The target was a DUF488 domain-containing protein from a Candidatus Bathyarchaeota archaeon, possibly a single domain of it, with the sequence: MVKVYTIGYAEREISDFINILKKHNVTVLVDIRRFPKSKYPAFEKENLKSILKKNGLKYVFLGESLGGFVKGGYEKYMKTQKFRDGFKVLLDLIEKETVMLMCREKKAKYCHRRFIANLLEKLGVKVIHL

The starting binder was an antibody Fv with the sequence: VH: QVQLQESGPGLVKPSETLSLTCTVSGFSHSDLLLHWVRQAPGKGLEWLGVIIPIGLPFYNTPFTSRLTISVDTSKNQFSLKLSSVTAADTAVYYCARMRFYKTDHWGQGTLVTVSS VL: EIVLTQSPDFQSVTPKEKVTITCRASQSVSDNLHWYQQKPDQSPKLLIKHVSTLESGIPSRFSGSGSGTDFTLTINSLEAEDAATYYCQQRRPPSVTFGQGTKLEIK

Predicted structure:
Amino acid sequence: MVKVYTIGYAEREISDFINILKKHNVTVLVDIRRFPKSKYPAFEKENLKSILKKNGLKYVFLGESLGGFVKGGYEKYMKTQKFRDGFKVLLDLIEKETVMLMCREKKAKYCHRRFIANLLEKLGVKVIHL
Amino acid sequence: QVQLQESGPGLVKPSETLSLTCTVSGFSHSDLLLHWVRQAPGKGLEWLGVIIPIGLPFYNTPFTSRLTISVDTSKNQFSLKLSSVTAADTAVYYCARMRFYKTDHWGQGTLVTVSS
Amino acid sequence: EIVLTQSPDFQSVTPKEKVTITCRASQSVSDNLHWYQQKPDQSPKLLIKHVSTLESGIPSRFSGSGSGTDFTLTINSLEAEDAATYYCQQRRPPSVTFGQGTKLEIK
């Protein structure tokens, strides 16, 4: 069964976050934050990318295409070409890698990743929220 | 109860565009996941493509340059257009709802013959 | 590109006999392998989903097994009504692939 993990970094130290990725044999972290910034330096885009690389993990930023904070709501945004292009890139990654989707919120139900997860499940991808 | 019905012309001339419609009833447009499959006479099943709930199509590789799959959610209608047809495109065309861990729903199929 | 190769292409069989049809995938499809039955002038009918789960209303004489790249459909005591063409199918999202089919006829 093809599967994808999702995670939020809220309430997690970077070391625990990396251990969770390794525990599940994740090979690539896909950052879906519209604005990949954080008051916690380890989760800033460039710092996170460097930390993952040092731990043998890949980083892919899809926040420009799959990010939240969109005009008119996320469900309407999902019908745009920009979302469709990013979702195709995501599907290509899922085919080749063990993927973890990441945003900030600890629980998926408070994050736009829930909409991406629902779409993936309709295609037959198992989604595991960590 | 889910029902799928294919419709369109039974005869298409070579080099023209084959156009089909699948009309769907019995499920929400938010669950619009529909496949097109064809079967040439005496041959096996061939997957053409799928359209997913956001209106995003995915095509089988040989058809990417000729095939368009679309949806009109206001009418619960799905369309297939296949351009530049030849006799090799003569087939029964099915629309189908194939869901993960759920039962299938198939239309009855419609024969399209490509002939001069 | 995932290719499914079925064996045999055709088999003439006697009622009450056990029939085995194989499906080999060119790369792993995990458990995303399904089996269909198609009778003349009818739409394909799902028999078995996810390798071994019988669809509702399918007789228990049908069974499926396998994993990864090698899968088998078995009909334990063939009935005359089982004369049909059988297809394996994989669903590695978003794509779908069918095997070339196996035609069963009754002697």
């Amino acid at each position: 069964m093809v599967k994808v993990y999702t995670i939020g970094y809220a309430e997690r130290e970077i070391s625990d976050f990396i251990n969770i990725l390794k525990k599940h044999n994740v090979t690539v972290l896909v950052d879906i934050r519209r604005f990949p910034k954080s008051k916690y330096p380890a989760f800033e885009k460039e710092n996170l990318k460097s930390i993952l690389k040092k731990n043998g993990l890949k980083y892919v930023f899809l926040g420009e295409s799959l990010g939240g904070f969109v005009k008119g709501g996320y469900e309407k945004y999902m019908k745009t070409q920009k979302f469709r292009d990013g979702f195709k890139v995501l599907l290509d990654l899922i085919e080749k890698e063990t993927v973890m989707l990441m945003c900030r919120e600890k629980k998926a139900k408070y994050c736009h990743r829930r909409f991406i997860a629902n779409l993936l499940e309709k295609l037959g991808v198992k989604v595991i929220h960590l | 109860q889910v029902q799928l019905q294919e419709s369109g012309p039974g005869l298409v001339k070579p080099s023209e565009t084959l156009s089909l419609t699948c009309t769907v009833s019995g499920f929400s447009h938010s669950d619009l996941l529909l496949h097109w499959v064809r079967q040439a006479p005496g041959k096996g099943l061939e997957w053409l493509g799928v359209i997913i709930p956001i209106g995003l199509p995915f095509y089988n590789t040989p058809f990417t340059s000729r095939l368009t799959i679309s949806v009109d959610t206001s009418k619960n209608q799905f369309s297939l257009k296949l351009s530049s047809v030849t006799a090799a495109d003569t087939a029964v065309y099915y629309c189908a709802r194939m869901r993960f861990y759920k039962t299938d729903h198939w239309g009855q199929g419609t024969l399209v013959t490509v002939s001069s | 590109e995932i290719v499914l190769t079925q064996s045999p292409d055709f088999q003439s069989v006697t009622p009450k006999e056990k029939v085995t049809i194989t499906c080999r995938a060119s790369q792993s499809v995990s458990d995303n392998l399904h089996w269909y039955q198609q009778k003349p002038d009818q739409s394909p009918k799902l028999l078995i989903k996810h390798v071994s789960t019988l669809e509702s209303g399918i007789p228990s004489r049908f069974s499926g097994s396998g994993s990864g790249t090698d899968f088998t459909l078995t009909i334990n005591s063939l009935e005359a009504e089982d004369a049909a063409t059988y297809y394996c199918q994989q669903r590695r999202p978003p794509s779908v692939t069918f095997g070339q089919g196996t035609k069963l006829e009754i002697k």

Heavy- and light-chain residues carry the prefixes H: and L:, target residues carry none, and numbering is sequential along each chain. All structures and effects described here came from structure prediction, and binding was never measured.

The site was largely helical. One stretch presented hydrophobic Met78, Phe83, Phe87 and Leu91 among charged residues such as Arg84, Lys88 and Glu95. Another supplied Leu119, Lys122 and Leu123, while Met1, Gly124 and Val125 lay in loops. In the starting design, CDR-H2 covered much of the hydrophobic surface, CDR-H1 met Lys122, CDR-H3 and CDR-L1 reached the loops, and CDR-L3 touched both helical and loop residues. This design served as the first reference, meaning the best design so far, from which each mutant was made and against which it was judged.

H:Pro53Gly was expected to reduce affinity. The CDR-H2 proline had packed against Leu119, and with glycine the complex could not be modelled with confidence. Glycine both removes the ring and frees the backbone, so the cost may have come from lost packing, a looser loop or both.

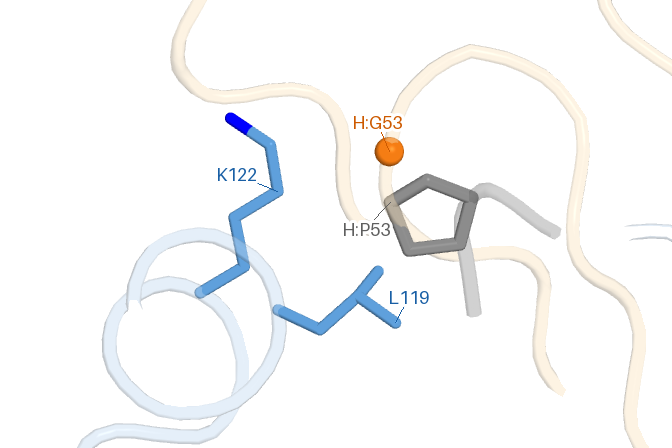
H:Pro53Gly beside Leu119 and Lys122, with the old side chain in gray, the new one in orange and target residues in blue. These views use one predicted model apiece and draw its polar contacts as dashes; the text goes by what most predictions agree on, which may be fewer bonds.

For H:Phe58Ser, also in CDR-H2, the expected effect was reduced affinity. The phenyl ring had rested on Leu91, whereas the mutant had no reliable placement on the target. A small, polar serine was probably unable to cover the leucine.

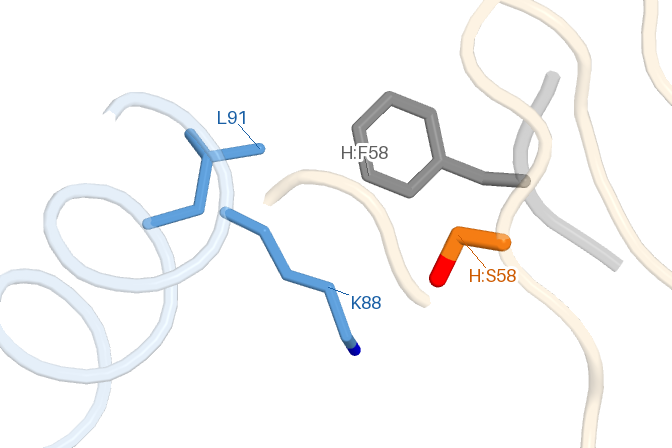
H:Phe58Ser, shown with Lys88 and Leu91.

The CDR-H1 substitution H:Asp31Ser was expected to reduce affinity. Aspartate had formed a salt bridge with Lys122, and no trustworthy binding geometry emerged without it. Serine can form hydrogen bonds but carries no charge, which suggested that the lysine was better served by an acidic partner.

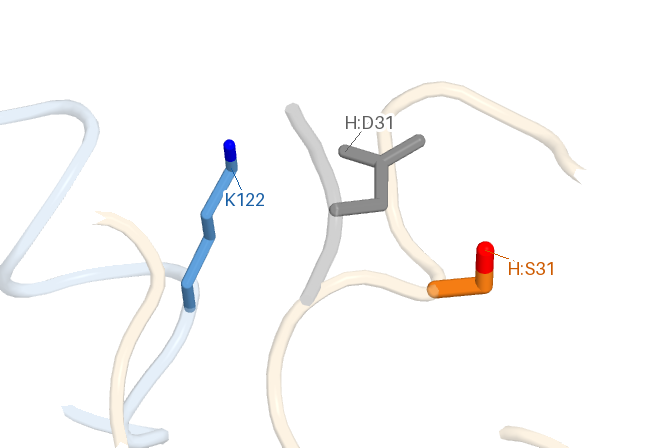
H:Asp31Ser next to Lys122.

L:Arg92Gly, in CDR-L3, was expected to leave affinity about the same. Arginine had lain against Glu95 and hydrogen-bonded to its backbone, while glycine made no consistent contact with the target. Those interactions apparently added little, perhaps because ordering a long, flexible side chain offset their benefit. The starting design remained the reference.

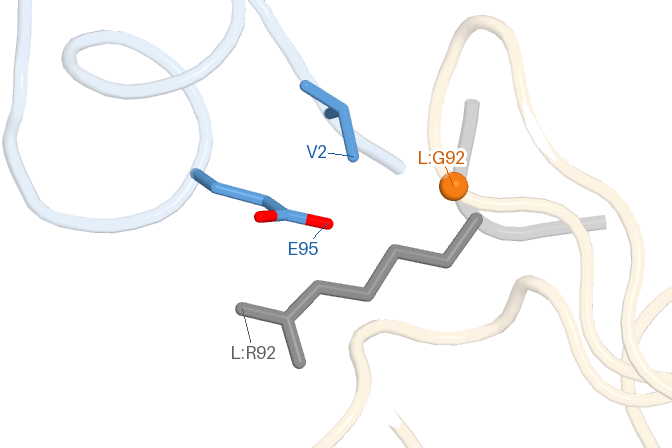
L:Arg92Gly, with Val2 and Glu95 of the target.

Reduced affinity was expected from H:Leu56Gly. This CDR-H2 leucine had packed against Arg84 and Lys88, and the glycine mutant gave only an uncertain complex. Although arginine and lysine end in charges, their methylene stems offer a nonpolar surface, which glycine presumably left uncovered.

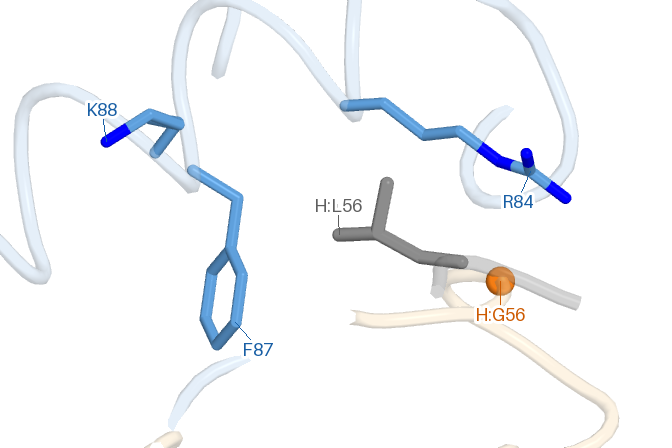
H:Leu56Gly among Arg84, Phe87 and Lys88.

The H:Ile52Asn substitution was expected to reduce affinity. From CDR-H2, isoleucine had contacted the hydrophobic cluster of Phe87, Leu119 and Leu123; the mutant could not be positioned reliably. Asparagine is not much smaller, so the likelier problem was its amide, which would shed water without finding hydrogen-bond partners among these side chains.

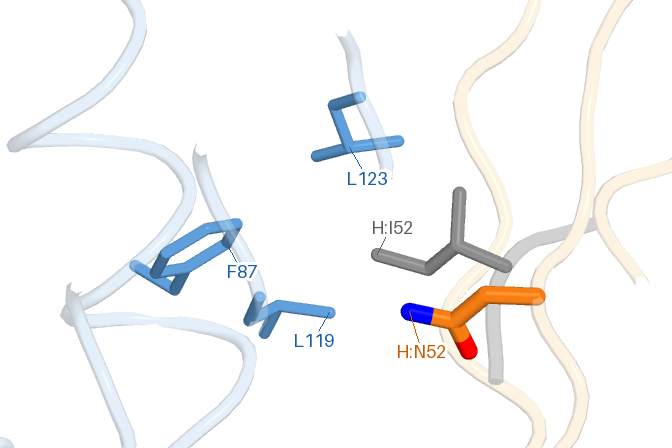
H:Ile52Asn facing Phe87, Leu119 and Leu123.

L:Pro93Val was expected to enhance affinity. The CDR-L3 proline had lain across Leu123, Gly124 and Val125, whereas the packing of valine centred on Leu123. Elsewhere, H:Phe58 gained contact with Lys88. The local contacts did not readily explain the improvement, although exchanging a rigid ring for a branched hydrophobic side chain may have let the Fv settle differently. This mutant became the reference.

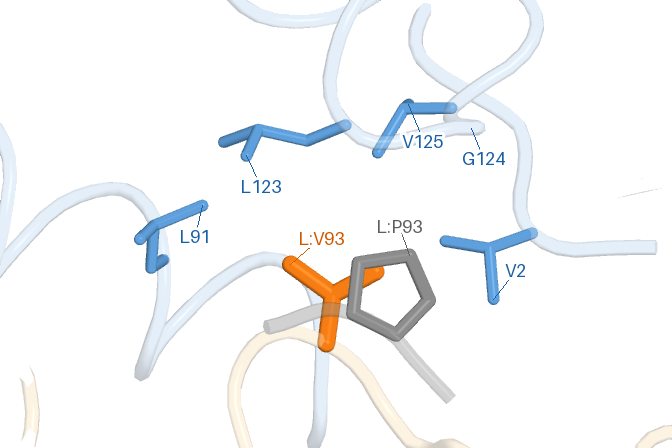
L:Pro93Val with Leu91, Leu123, Gly124 and Val125.

Little change in affinity was expected from H:Tyr101Phe in CDR-H3. Both rings packed against Met1, so the tyrosine hydroxyl appeared dispensable. Whether the ring itself mattered was not tested, and tyrosine was retained.

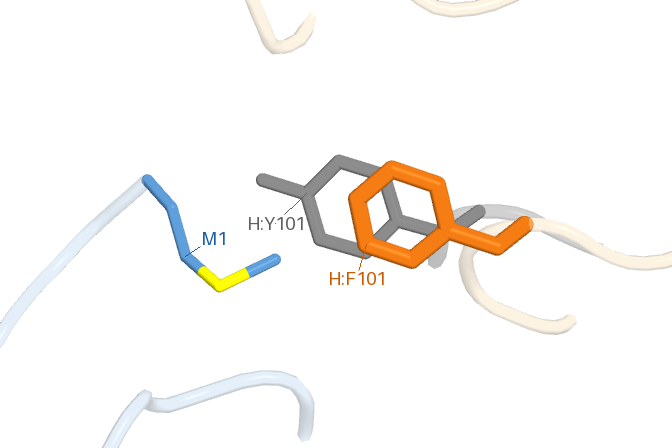
H:Tyr101Phe beside Met1.

With H:Phe58Tyr, the expected affinity stayed close to that of the reference. Tyrosine covered Lys88 and Leu91 as phenylalanine had, and H:Pro53 recovered a contact with Leu119 that had lapsed in the reference. The added hydroxyl seemed to be accommodated without benefit, and the substitution was not kept.

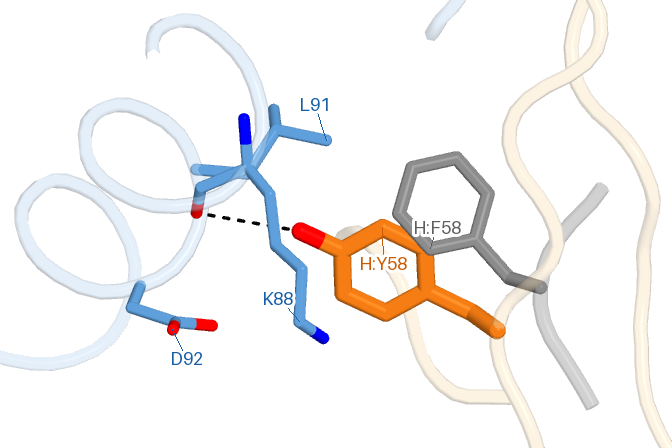
H:Phe58Tyr near Lys88, Leu91 and Asp92.

H:Gly55Glu, in CDR-H2, was expected to enhance affinity. Glycine had only grazed Arg84, but glutamate formed salt bridges with Lys79 and Arg84, and H:Pro53 again met Leu119. The gain plausibly came from bringing a negative charge to the basic edge of the hydrophobic patch while leaving the neighbouring nonpolar residues in place. The substitution joined L:Pro93Val in the reference.

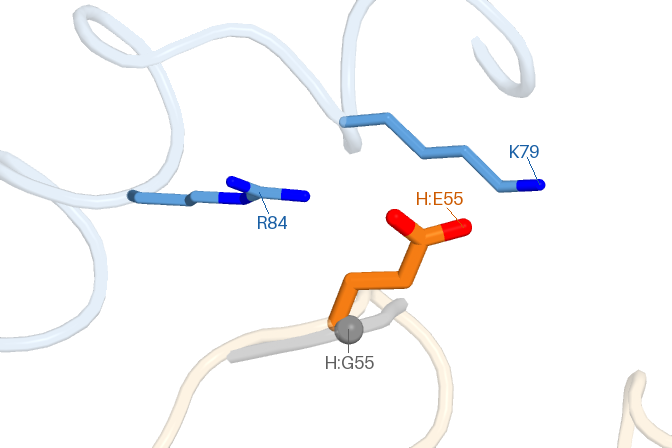
H:Gly55Glu, shown with Lys79 and Arg84.

H:Leu56Trp was expected to reduce affinity sharply. Leucine had fitted against Arg84 and Lys88, whereas no convincing complex was obtained with tryptophan. The rigid indole was probably too bulky for the space. Together with the glycine mutant, this suggested both an upper and a lower limit on side-chain size.

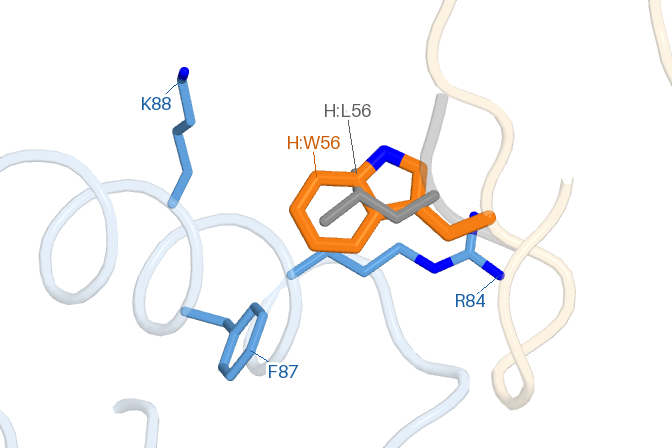
H:Leu56Trp with Arg84, Phe87 and Lys88.

The H:Phe58Met mutant was expected to have much the same affinity as the reference. Methionine preserved the packing on Leu91 but not that on Lys88, and it was not adopted. Since phenylalanine, tyrosine and methionine all served where serine had not, the requirement seemed to be enough nonpolar bulk to cover Leu91, aromatic or otherwise.

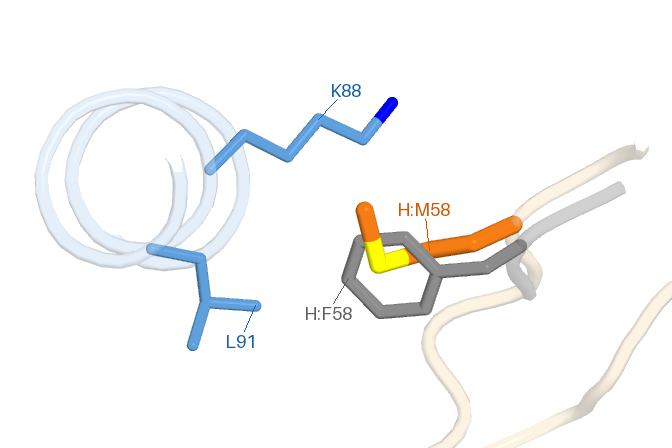
H:Phe58Met alongside Lys88 and Leu91.

No appreciable change in affinity was expected for L:Arg92Phe. In this reference the arginine only brushed Glu95, and phenylalanine did likewise. With both glycine and an aromatic ring tolerated, the position appeared peripheral to the interface. Arginine stayed in place.

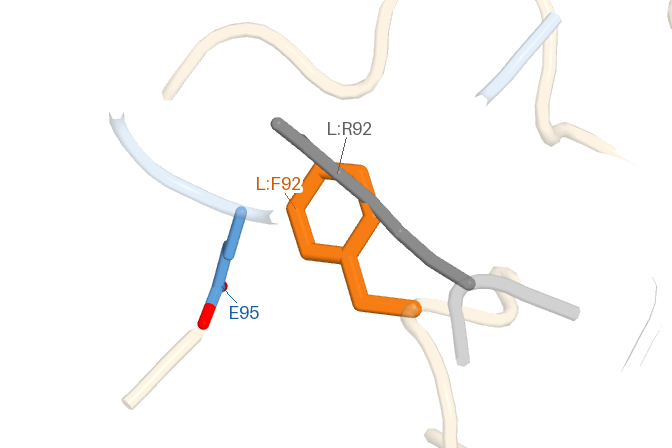
L:Arg92Phe next to Glu95.

H:Leu56Gln was expected to leave affinity essentially unchanged. Glutamine took over leucine's packing against Arg84 and Lys88, and H:Ile54 picked up Phe87. Set beside glycine and tryptophan, this result implied that moderate size mattered more here than strict hydrophobicity, as might suit a surface made of charged side chains. The reference kept its leucine.

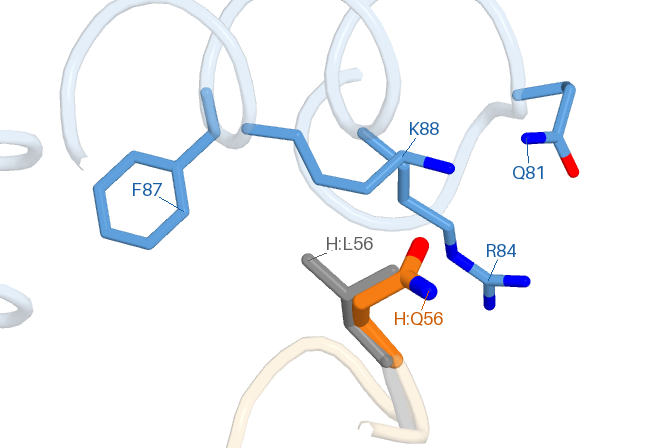
H:Leu56Gln among Gln81, Arg84, Phe87 and Lys88.

L:Pro94Arg, in CDR-L3, was expected to enhance affinity greatly. The proline had touched Leu91 in the starting design but had no persistent contact in the current reference. Arginine lay against Leu91 and formed salt bridges with Asp92 and Glu95. In addition, H:Ile54 gained Phe87, and L:Val93 gained Leu91 while giving up a contact with Val125. Arginine probably suited this spot because its stem could cover the leucine while its guanidinium group reached the acidic residues of the same helix. The mutant became the reference.

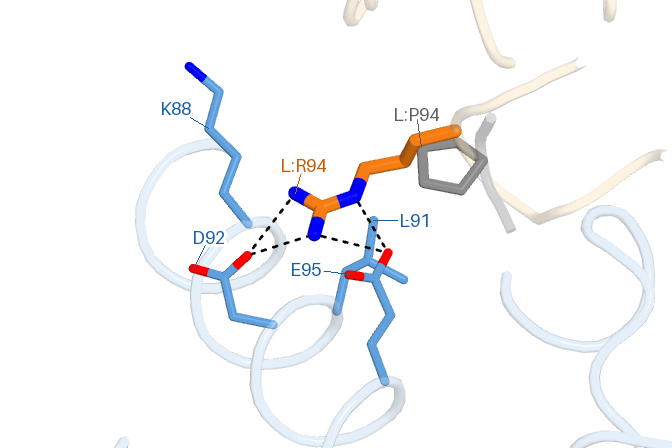
L:Pro94Arg with Lys88, Leu91, Asp92 and Glu95.

A large reduction in affinity was expected from H:Ile54Glu. The CDR-H2 isoleucine had nestled among Met78, Phe83, Phe87 and Leu119, with a backbone hydrogen bond to Arg84, and the mutant yielded no dependable binding mode. Burying a carboxylate in this nonpolar pocket was the likely penalty. Glutamate thus had opposite effects at adjacent positions, apparently because H:55 faced basic side chains and H:54 faced hydrophobic ones. The substitution was discarded.

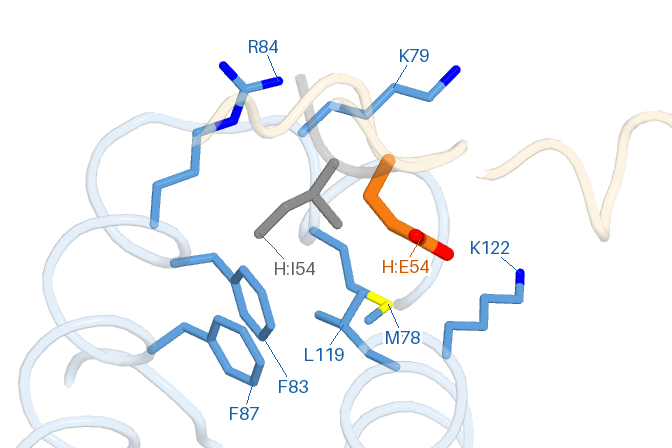
H:Ile54Glu surrounded by Met78, Phe83, Arg84, Phe87 and Leu119.

The best design overall combined H:Gly55Glu, L:Pro93Val and L:Pro94Arg. Its interface was modelled with confidence, and its predicted affinity was far above that of the starting design. Its sequence was: VH: QVQLQESGPGLVKPSETLSLTCTVSGFSHSDLLLHWVRQAPGKGLEWLGVIIPIELPFYNTPFTSRLTISVDTSKNQFSLKLSSVTAADTAVYYCARMRFYKTDHWGQGTLVTVSS VL: EIVLTQSPDFQSVTPKEKVTITCRASQSVSDNLHWYQQKPDQSPKLLIKHVSTLESGIPSRFSGSGSGTDFTLTINSLEAEDAATYYCQQRRVRSVTFGQGTKLEIK

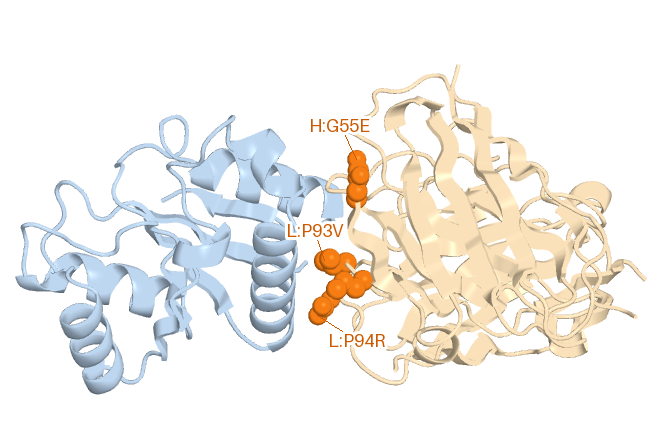
The whole final complex, with the target in pale blue, the binder in pale orange and the side chains that differ from the start as orange spheres.

Taken together, the predictions favored a hydrophobic centre supplied by CDR-H2. It comprised H:Ile54 in the pocket of Met78, Phe83, Phe87 and Leu119, H:Ile52 on Phe87 and Leu123, and H:Pro53 on Leu119. Beside these, H:56 called for a medium-sized side chain such as leucine or glutamine against Arg84 and Lys88, and H:58 for a sizeable, mostly nonpolar one over Leu91. At L:93, next to Leu123, valine was preferred to proline.

Around that centre, the predictions favored complementary charges: aspartate at H:31 for Lys122, glutamate at H:55 for Lys79 (its salt-bridge partner in the final design), and arginine at L:94 for Asp92 and Glu95, which brought the largest gain. L:92 tolerated very different residues, and H:101 accepted either tyrosine or phenylalanine. The predictions argued against glycine at H:53 or H:56, serine at H:31 or H:58, a polar side chain at H:52 and, most strongly, a bulky ring at H:56 or an acidic residue at H:54.